# Editing a nanobody against a Microbacteriaceae glutaminase

The target is a glutaminase from Microbacteriaceae, possibly just one domain of it: MDETPSEQVRRLVARSIEALEAQNVHDEALGVMREPRGFSVFKTAPMIVPAGRAWRLGVLLVDRSGGVYETGDVTRAIEPLRAVTNRSAEAEARRDDRRAAARGKFPEGEVVNHRYAPLALDDESLAAGSGPLEVRDGAVVVHWDRSSPGRGVSTLDRYLADRVSVLTLD

The starting binder is a nanobody (VHH): QVQLQESGGGLVQPGGSLRLSCAASGDIDSILEAGWYRQSPGKQRELVATIRDQDRIVHVYSVKGRFTISRENAKNAWYLQMNSLKPEDTGVYYCHALGDNGKFSWGQGTQVTVSS

A model of the two together, with the target as the first chain:
């Protein structure tokens, strides 16, 4: 009797959580952007608010409850350093994210994940492809190189083992 | 974009050591993780070591206690110290950077051969 893809994911995620907890590996914050509210002089600034915690395992986020997410953007809850050169719109957007995280109720310097996406982990979703996850020859695989999808493919088993092993001591 | 260049590969006897270097240029402020992958003949690329540098904090991760990664922020460089090398460590070693937008940048690779 073979394990279903959904059962495979749950088992491998549980194994990863156990290993990470056993060594008290530092997790990261999850956050959600709160849009500005109010009018005129009463308008609040953009803020990233806390929404939980997860370990970032490359292209995956794994929370302590077994939730799995595709990573989005990452920022830090610390006021950006004073600019000394002109910056692109992209660079300024990154500084805005840092400011929004700094306004949140995170520890100073906390790494904050935002714009991440929950992954559907039922058998039908995995068979059709769930973010970077899909089923190949009865095993769940991860497409971990978003810039070159054909280059970076691993079984979920290998992927999680590798990402956990570099976060834990031998 | 981030441009990466590896150096330090070569031929070494089993039990020997090598130190790989990766130099980064371009949009270095976007780098969230830095590290090394390797590709052995006939295999897929695999993660060897990664370091998360959230300013000047260096997180050192090792593979089975033989490899140590480090980062030198002043030079925008990171290193892989490889000790007690074995023939199965033979392959092309790629430095990589993961940006804060989830995109990877890769070097061209440097050959490491552990033989005789």
């Amino acid at each position: 009797m073979d394990e279903t893809p959904s059962e495979q994911v749950r088992r491998l995620v549980a194994r990863s959580i156990e290993a990470l907890e056993a060594q008290n590996v530092h997790d990261e914050a999850l956050g959600v952007m709160r849009e500005p509210r109010g009018f005129s002089v009463f308008k609040t600034a953009p803020m990233i608010v806390p929404a939980g915690r997860a370990w970032r395992l490359g292209v995956l986020l794994v929370d302590r409850s077994g939730g799995v997410y595709e990573t989005g953007d990452v920022t830090r809850a610390i006021e950006p350093l004073r600019a000394v050169t002109n910056r692109s719109a992209e660079a300024e957007a990154r500084r805005d994210d840092r400011r929004a995280a700094a306004r949140g109720k995170f520890p100073e310097g906390e790494v904050v994940n935002h714009r991440y996406a929950p992954l559907a982990l039922d058998d039908e979703s995995l068979a059709a492809g769930s973010g970077p996850l899909e089923v190949r020859d009865g095993a769940v695989v991860v497409h971990w190189d978003r810039s070159s999808p054909g280059r970076g493919v691993s079984t979920l088993d290998r992927y999680l083992a590798d990402r956990v092993s570099v976060l834990t001591l031998d | 974009q981030v441009q990466l260049q590896e150096s330090g590969g070569g031929l070494v006897q089993p039990g020997g050591s090598l130190r790989l270097s990766c130099a980064a240029s371009g949009d270095i402020d976007s780098i969230l993780e830095a590290g090394w992958y390797r590709q052995s003949p006939g295999k897929q690329r695999e993660l060897v070591a990664t370091i998360r540098d959230q300013d000047r904090i260096v997180h050192v991760y090792s593979v089975k206690g033989r490899f140590t990664i480090s980062r030198e922020n002043a030079k925008n460089a990171w290193y892989l110290q490889m000790n007690s090398l074995k023939p199965e460590d033979t392959g092309v070693y790629y430095c990589h950077a993961l940006g804060d937008n989830g995109k990877f940048s890769w070097g061209q690779g440097t050959q490491v051969t552990v033989s005789s």

The site mixes arginines with hydrophobic surface. The binder's CDR loops meet target R56, R76, R94 and R163 with acidic side chains, while its framework lies against target W144, V166 and L167. Numbering runs sequentially along each chain and follows no antibody scheme.

All structures and outcomes here are computational predictions, with no assay behind them. Each design makes one edit to the parent, meaning the best design so far.

## G102→E

The G102→E edit in CDR3 greatly decreases the binder's predicted affinity. The glycine only grazes target G72, and with glutamate there is no reliable pose to inspect. A long, charged side chain may be hard to accommodate so close to the target backbone. The parent stays.

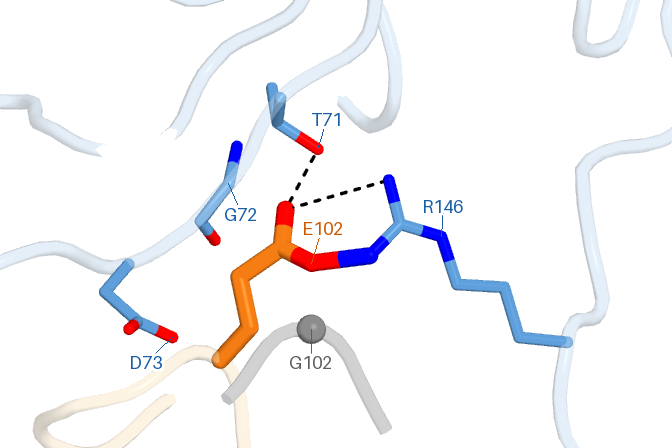
G102→E near target T71, G72 and R146, with the old side chain gray, the new one orange and target residues blue. The close-ups each come from a single predicted structure, whose polar contacts are dashed; the text counts only contacts that most of the models share.

## D55→Y

Introduced into CDR2, D55→Y leaves predicted affinity about the same. The aspartate forms a salt bridge with target R76, whereas the tyrosine rests against target G109 and E110. The new packing plausibly makes up for the lost charge pair, but the edit is not kept.

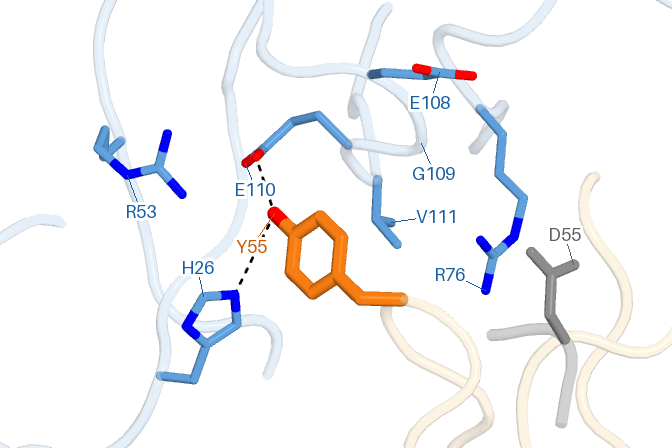
D55→Y near target R76, G109 and E110, with the old binder laid onto the new pose.

## S30→K

When S30→K is introduced in CDR1, the modelled complex is far weaker. The serine just brushes target R94, and the lysine design cannot be placed with confidence. Repulsion between lysine and that arginine is a reasonable guess. Serine stays.

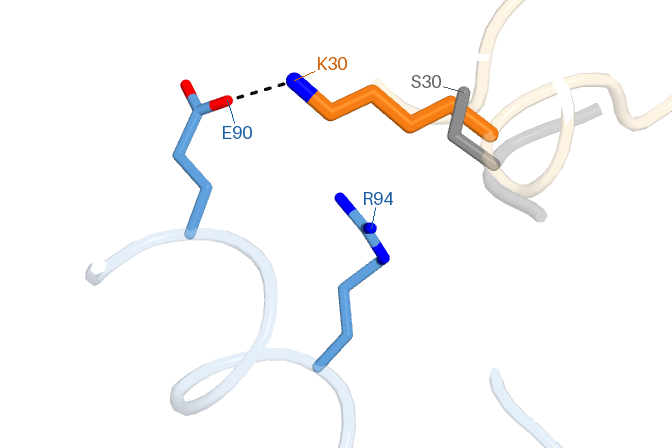
S30→K near target E90 and R94.

## Q54→N

With Q54→N in place in CDR2, predicted binding falls sharply. The glutamine lies against target R76. Asparagine keeps the amide but is one methylene shorter, so it may not reach, although without a dependable pose the size of the loss is unexplained. The edit is dropped.

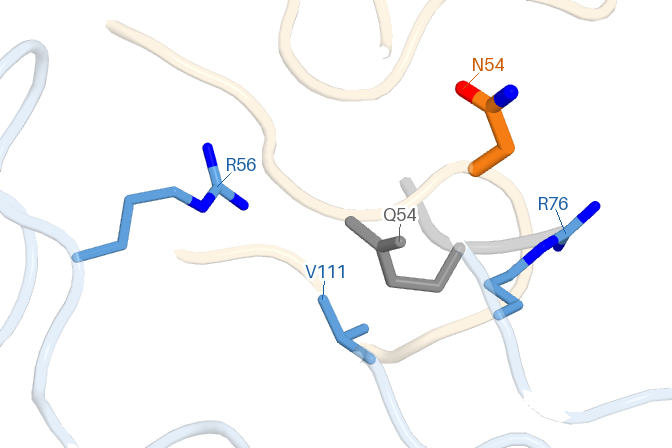
Q54→N near target R56, R76 and V111.

## R52→T

The R52→T edit in CDR2 seems to hurt predicted binding badly. The arginine forms a salt bridge with target E28, hydrogen-bonds to the backbone of target R56, and packs against target R56 and L167. Threonine yields no convincing pose, and is probably too short to replace these contacts, besides lacking the charge. Arginine stays, despite its closeness to the positive charge of target R56.

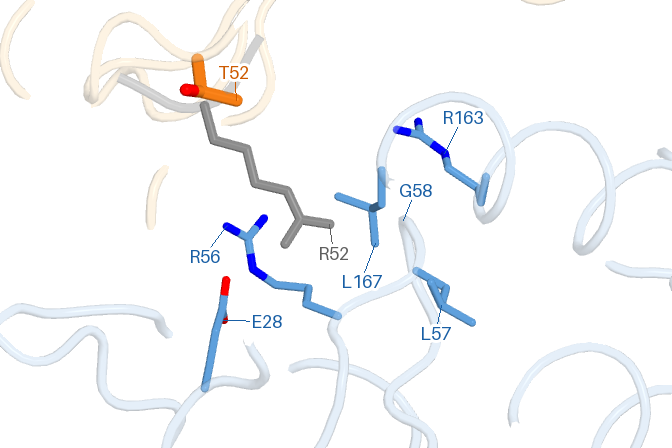
R52→T near target E28, R56 and L167.

## D100→L

Predicted affinity after D100→L in CDR3 stands below that of the parent. Both residues make a backbone-to-backbone hydrogen bond with target V74 and touch target R94, but only aspartate forms a salt bridge with that arginine. The edit removes charge and adds hydrophobic bulk at once, so the lost bridge need not be the cause: leucine may simply fit poorly here. It is not kept.

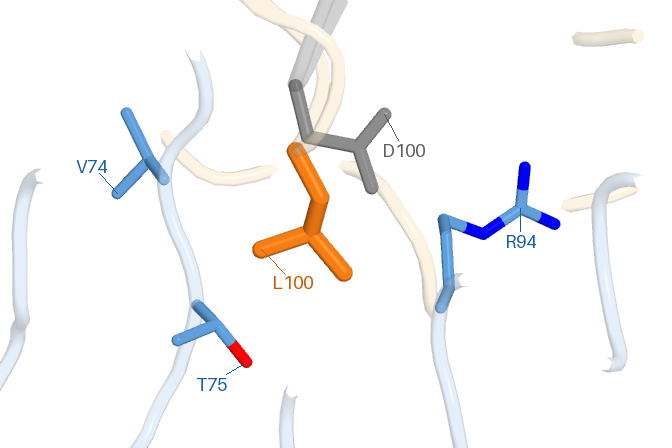
D100→L near target V74, T75 and R94.

## D55→G

The D55→G edit decreases the binder's computed affinity. The salt bridge to target R76 goes, and glycine makes no lasting contact in its place. Elsewhere, binder Q44 gains a hydrogen bond to the backbone of target V153, and binder W106 packs against target D145, apparently without making up the loss. Since tyrosine is tolerated, this position seems to benefit from some side-chain contact, charged or not. The parent is unchanged.

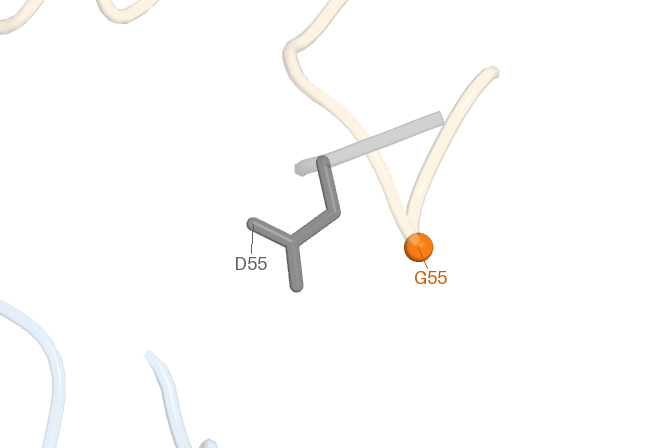
D55→G with the old binder laid onto the new pose and no target residue close enough to draw.

## Q54→D

Introduced into the binder, Q54→D compromises predicted affinity. You might expect aspartate to pair with target R76, which the glutamine touches, but no trustworthy pose emerges. As with asparagine, shortening the side chain may cost a contact that this parent uses. Glutamine stays.

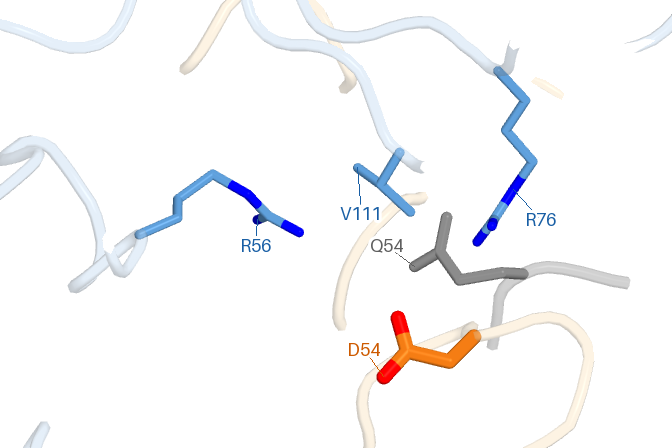
Q54→D near target R56, R76 and V111.

## D27→S

When D27→S is introduced in CDR1, the complex is predicted to be much weaker. The aspartate forms a salt bridge with target R94, which neutral serine cannot reproduce, and the new pose is uncertain. This suggests that the charge pair helps anchor the loop. The edit is discarded.

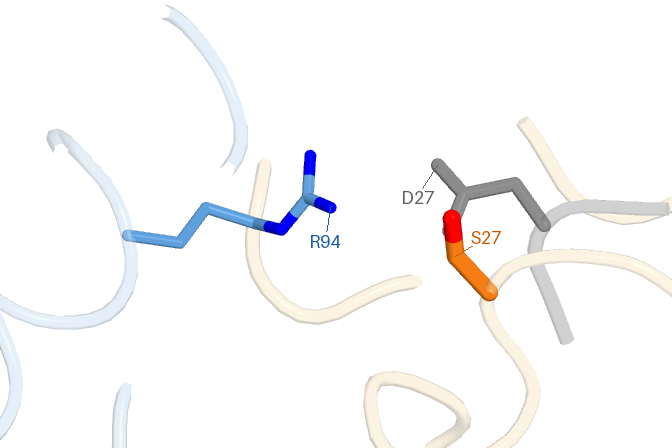
D27→S near target R94.

## G102→S

With G102→S in place, predicted binding rises sharply. Where glycine only skims target G72, serine hydrogen-bonds to that residue's backbone, and it also touches and hydrogen-bonds to target T71. Binder D100 gains packing against target V74 as well.

A small, neutral hydroxyl seems well matched to these polar groups, reaching them without the length or charge of glutamate. This design becomes the parent.

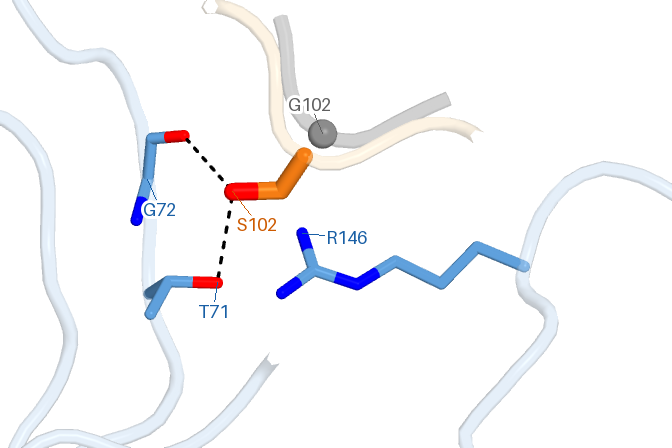
G102→S near target T71, G72 and R146.

## S102→I

The S102→I edit seems to do little to predicted binding. Isoleucine trades serine's hydrogen bonds for packing against target V59, T71, V74 and R146, and binder N101 and K103 also pick up contacts with target R146. Two hydrogen bonds disappear elsewhere, from binder Y37 to target R163 and from binder R52 to the backbone of target R56.

There is evidently room for a larger uncharged residue, whose packing may offset the lost polar contacts. The parent keeps serine.

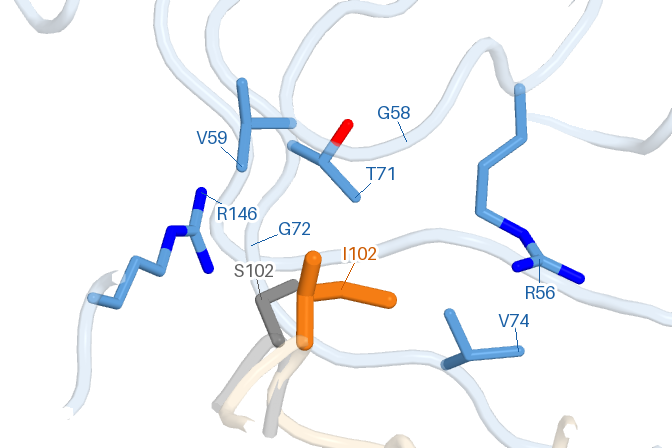
S102→I near target V59, T71, V74 and R146.

## D100→T

Computed affinity after D100→T stands above that of the parent. Threonine keeps the backbone hydrogen bond with target V74 but gives up the packing against it and the salt bridge to target R94. Binder S30 now leans on that arginine, while binder F104 loses a backbone hydrogen bond to target S147.

The contacts do not readily explain the gain, but they show that this salt bridge is dispensable here. Unlike leucine, threonine is small and beta-branched, so it may favor the extended backbone that pairs with the target strand. The edit is carried forward.

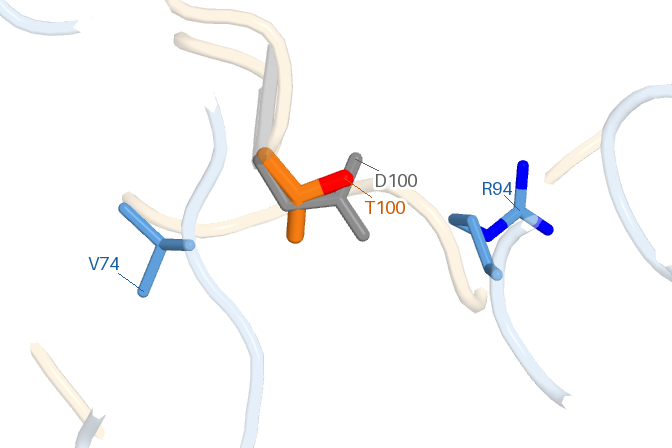
D100→T near target V74 and R94.

## V58→G

The V58→G edit in CDR2 increases the binder's predicted affinity. Valine has no persistent target contact and glycine only grazes target V166, so the larger changes are nearby. Binder V60 gains packing against target D162, and binder K64 hydrogen-bonds to the backbones of target S165 and T168. In exchange, binder S30, E33 and T50 lose their contacts with target R94, R56 and V166, respectively.

Glycine's flexibility or small size may let the neighboring framework settle against the end of the target helix. This design becomes the parent.

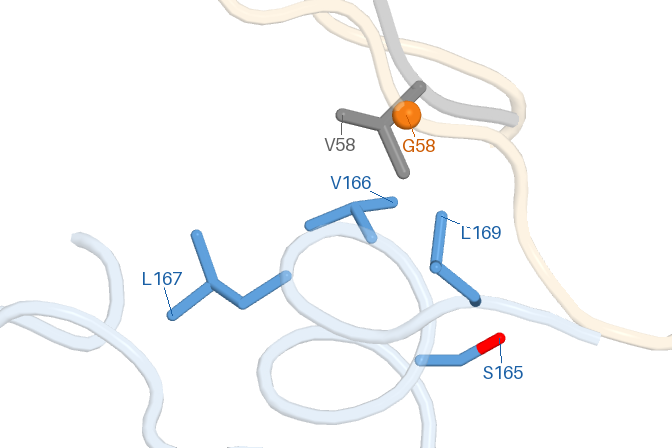
V58→G near target S165, V166, L167 and L169.

## L32→Y

Introduced into CDR1, L32→Y roughly conserves predicted affinity. Tyrosine retains leucine's packing against target R56 and V74, reaches target V111 and hydrogen-bonds to target E28. Binder T100 and S102 gain contacts with target V74 and R56, respectively. Binder R52 loses its hydrogen bond to the backbone of target R56, along with the close approach of their charges. The changes appear to cancel, and leucine stays.

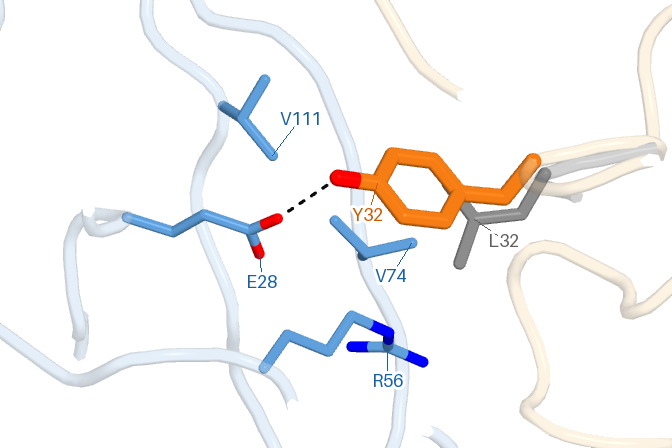
L32→Y near target E28, R56, V74 and V111.

## Q54→D on the current parent

When Q54→D is introduced into this parent, the modelled complex is about as tight as before. Here glutamine has no steady contact to lose, and aspartate only brushes target R76, which may be why an edit that hurt earlier is now neutral. Binder T50 regains target V166, while binder R52 loses its salt bridge to target E28 and its hydrogen bond to target R56. The edit is not kept.

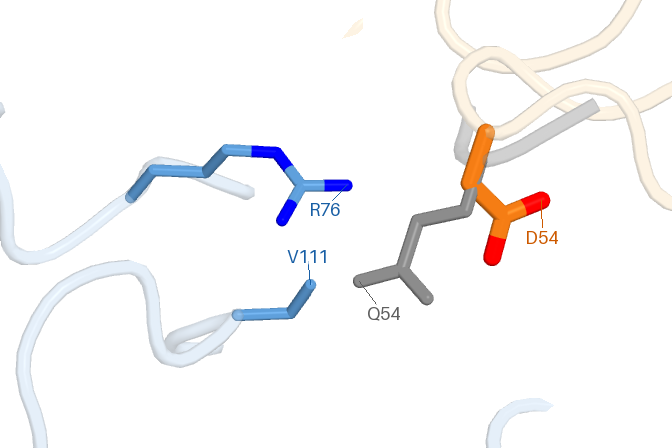
Q54→D near target R76 and V111.

## I57→T

With I57→T in place in CDR2, predicted binding stays about level. Either residue makes only glancing contact with target V166, so polarity here probably matters little. Binder S30 and T50 regain packing against target R94 and V166, respectively, and binder R52 loses its hydrogen bond to target R56. The parent stays.

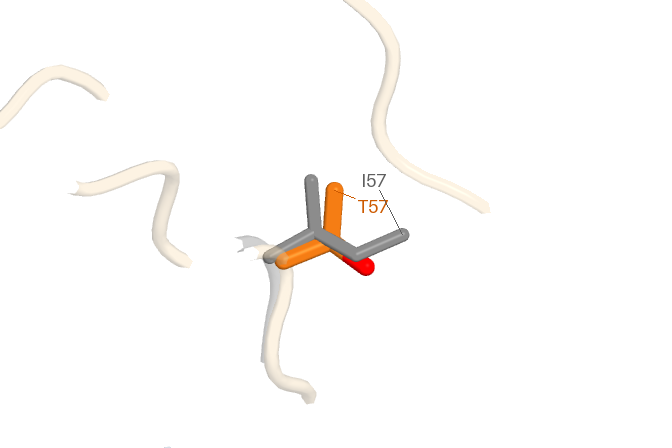
I57→T, with no target residue close enough to draw.

## The resulting design

The best design carries V58→G, D100→T and G102→S. It has a confidently modelled interface and is predicted to bind far better than the start.

Its sequence is: QVQLQESGGGLVQPGGSLRLSCAASGDIDSILEAGWYRQSPGKQRELVATIRDQDRIGHVYSVKGRFTISRENAKNAWYLQMNSLKPEDTGVYYCHALGTNSKFSWGQGTQVTVSS

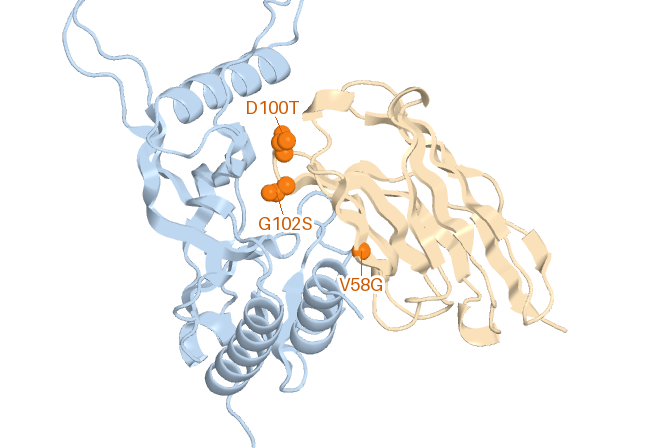
The whole final complex, with the target pale blue, the binder pale orange and side chains that differ from the start as orange spheres.

## What this target wants from a binder

The predictions favor a broad packing surface with specific charge pairs around it. Binder Y37, R45, F104 and W106 surround target W144, while binder L47, V60 and K64 engage the target stretch from D162 to D170. None of these binder positions is edited, so their roles rest on the modelled contacts alone.

The best-supported charges are binder D27, facing target R94, and binder R52, reaching target E28 and its neighbors. Replacing either with a small neutral residue is predicted to be very costly.

In CDR3, the predictions favor threonine over aspartate or leucine at binder position 100, with the backbone paired to target V74. Binder position 102 suits an uncharged side chain that engages target T71, whether through serine's hydrogen bonds or isoleucine's packing. In CDR2, glycine is favored over valine at position 58, apparently for its effect on neighboring residues.

On the binder, the predictions argue against glutamate at 102, lysine at 30, and trimming positions 54 or 55 while they contact target R76. They also give no reason to chase extra contacts for their own sake, since a gain at one position often comes with a loss at another.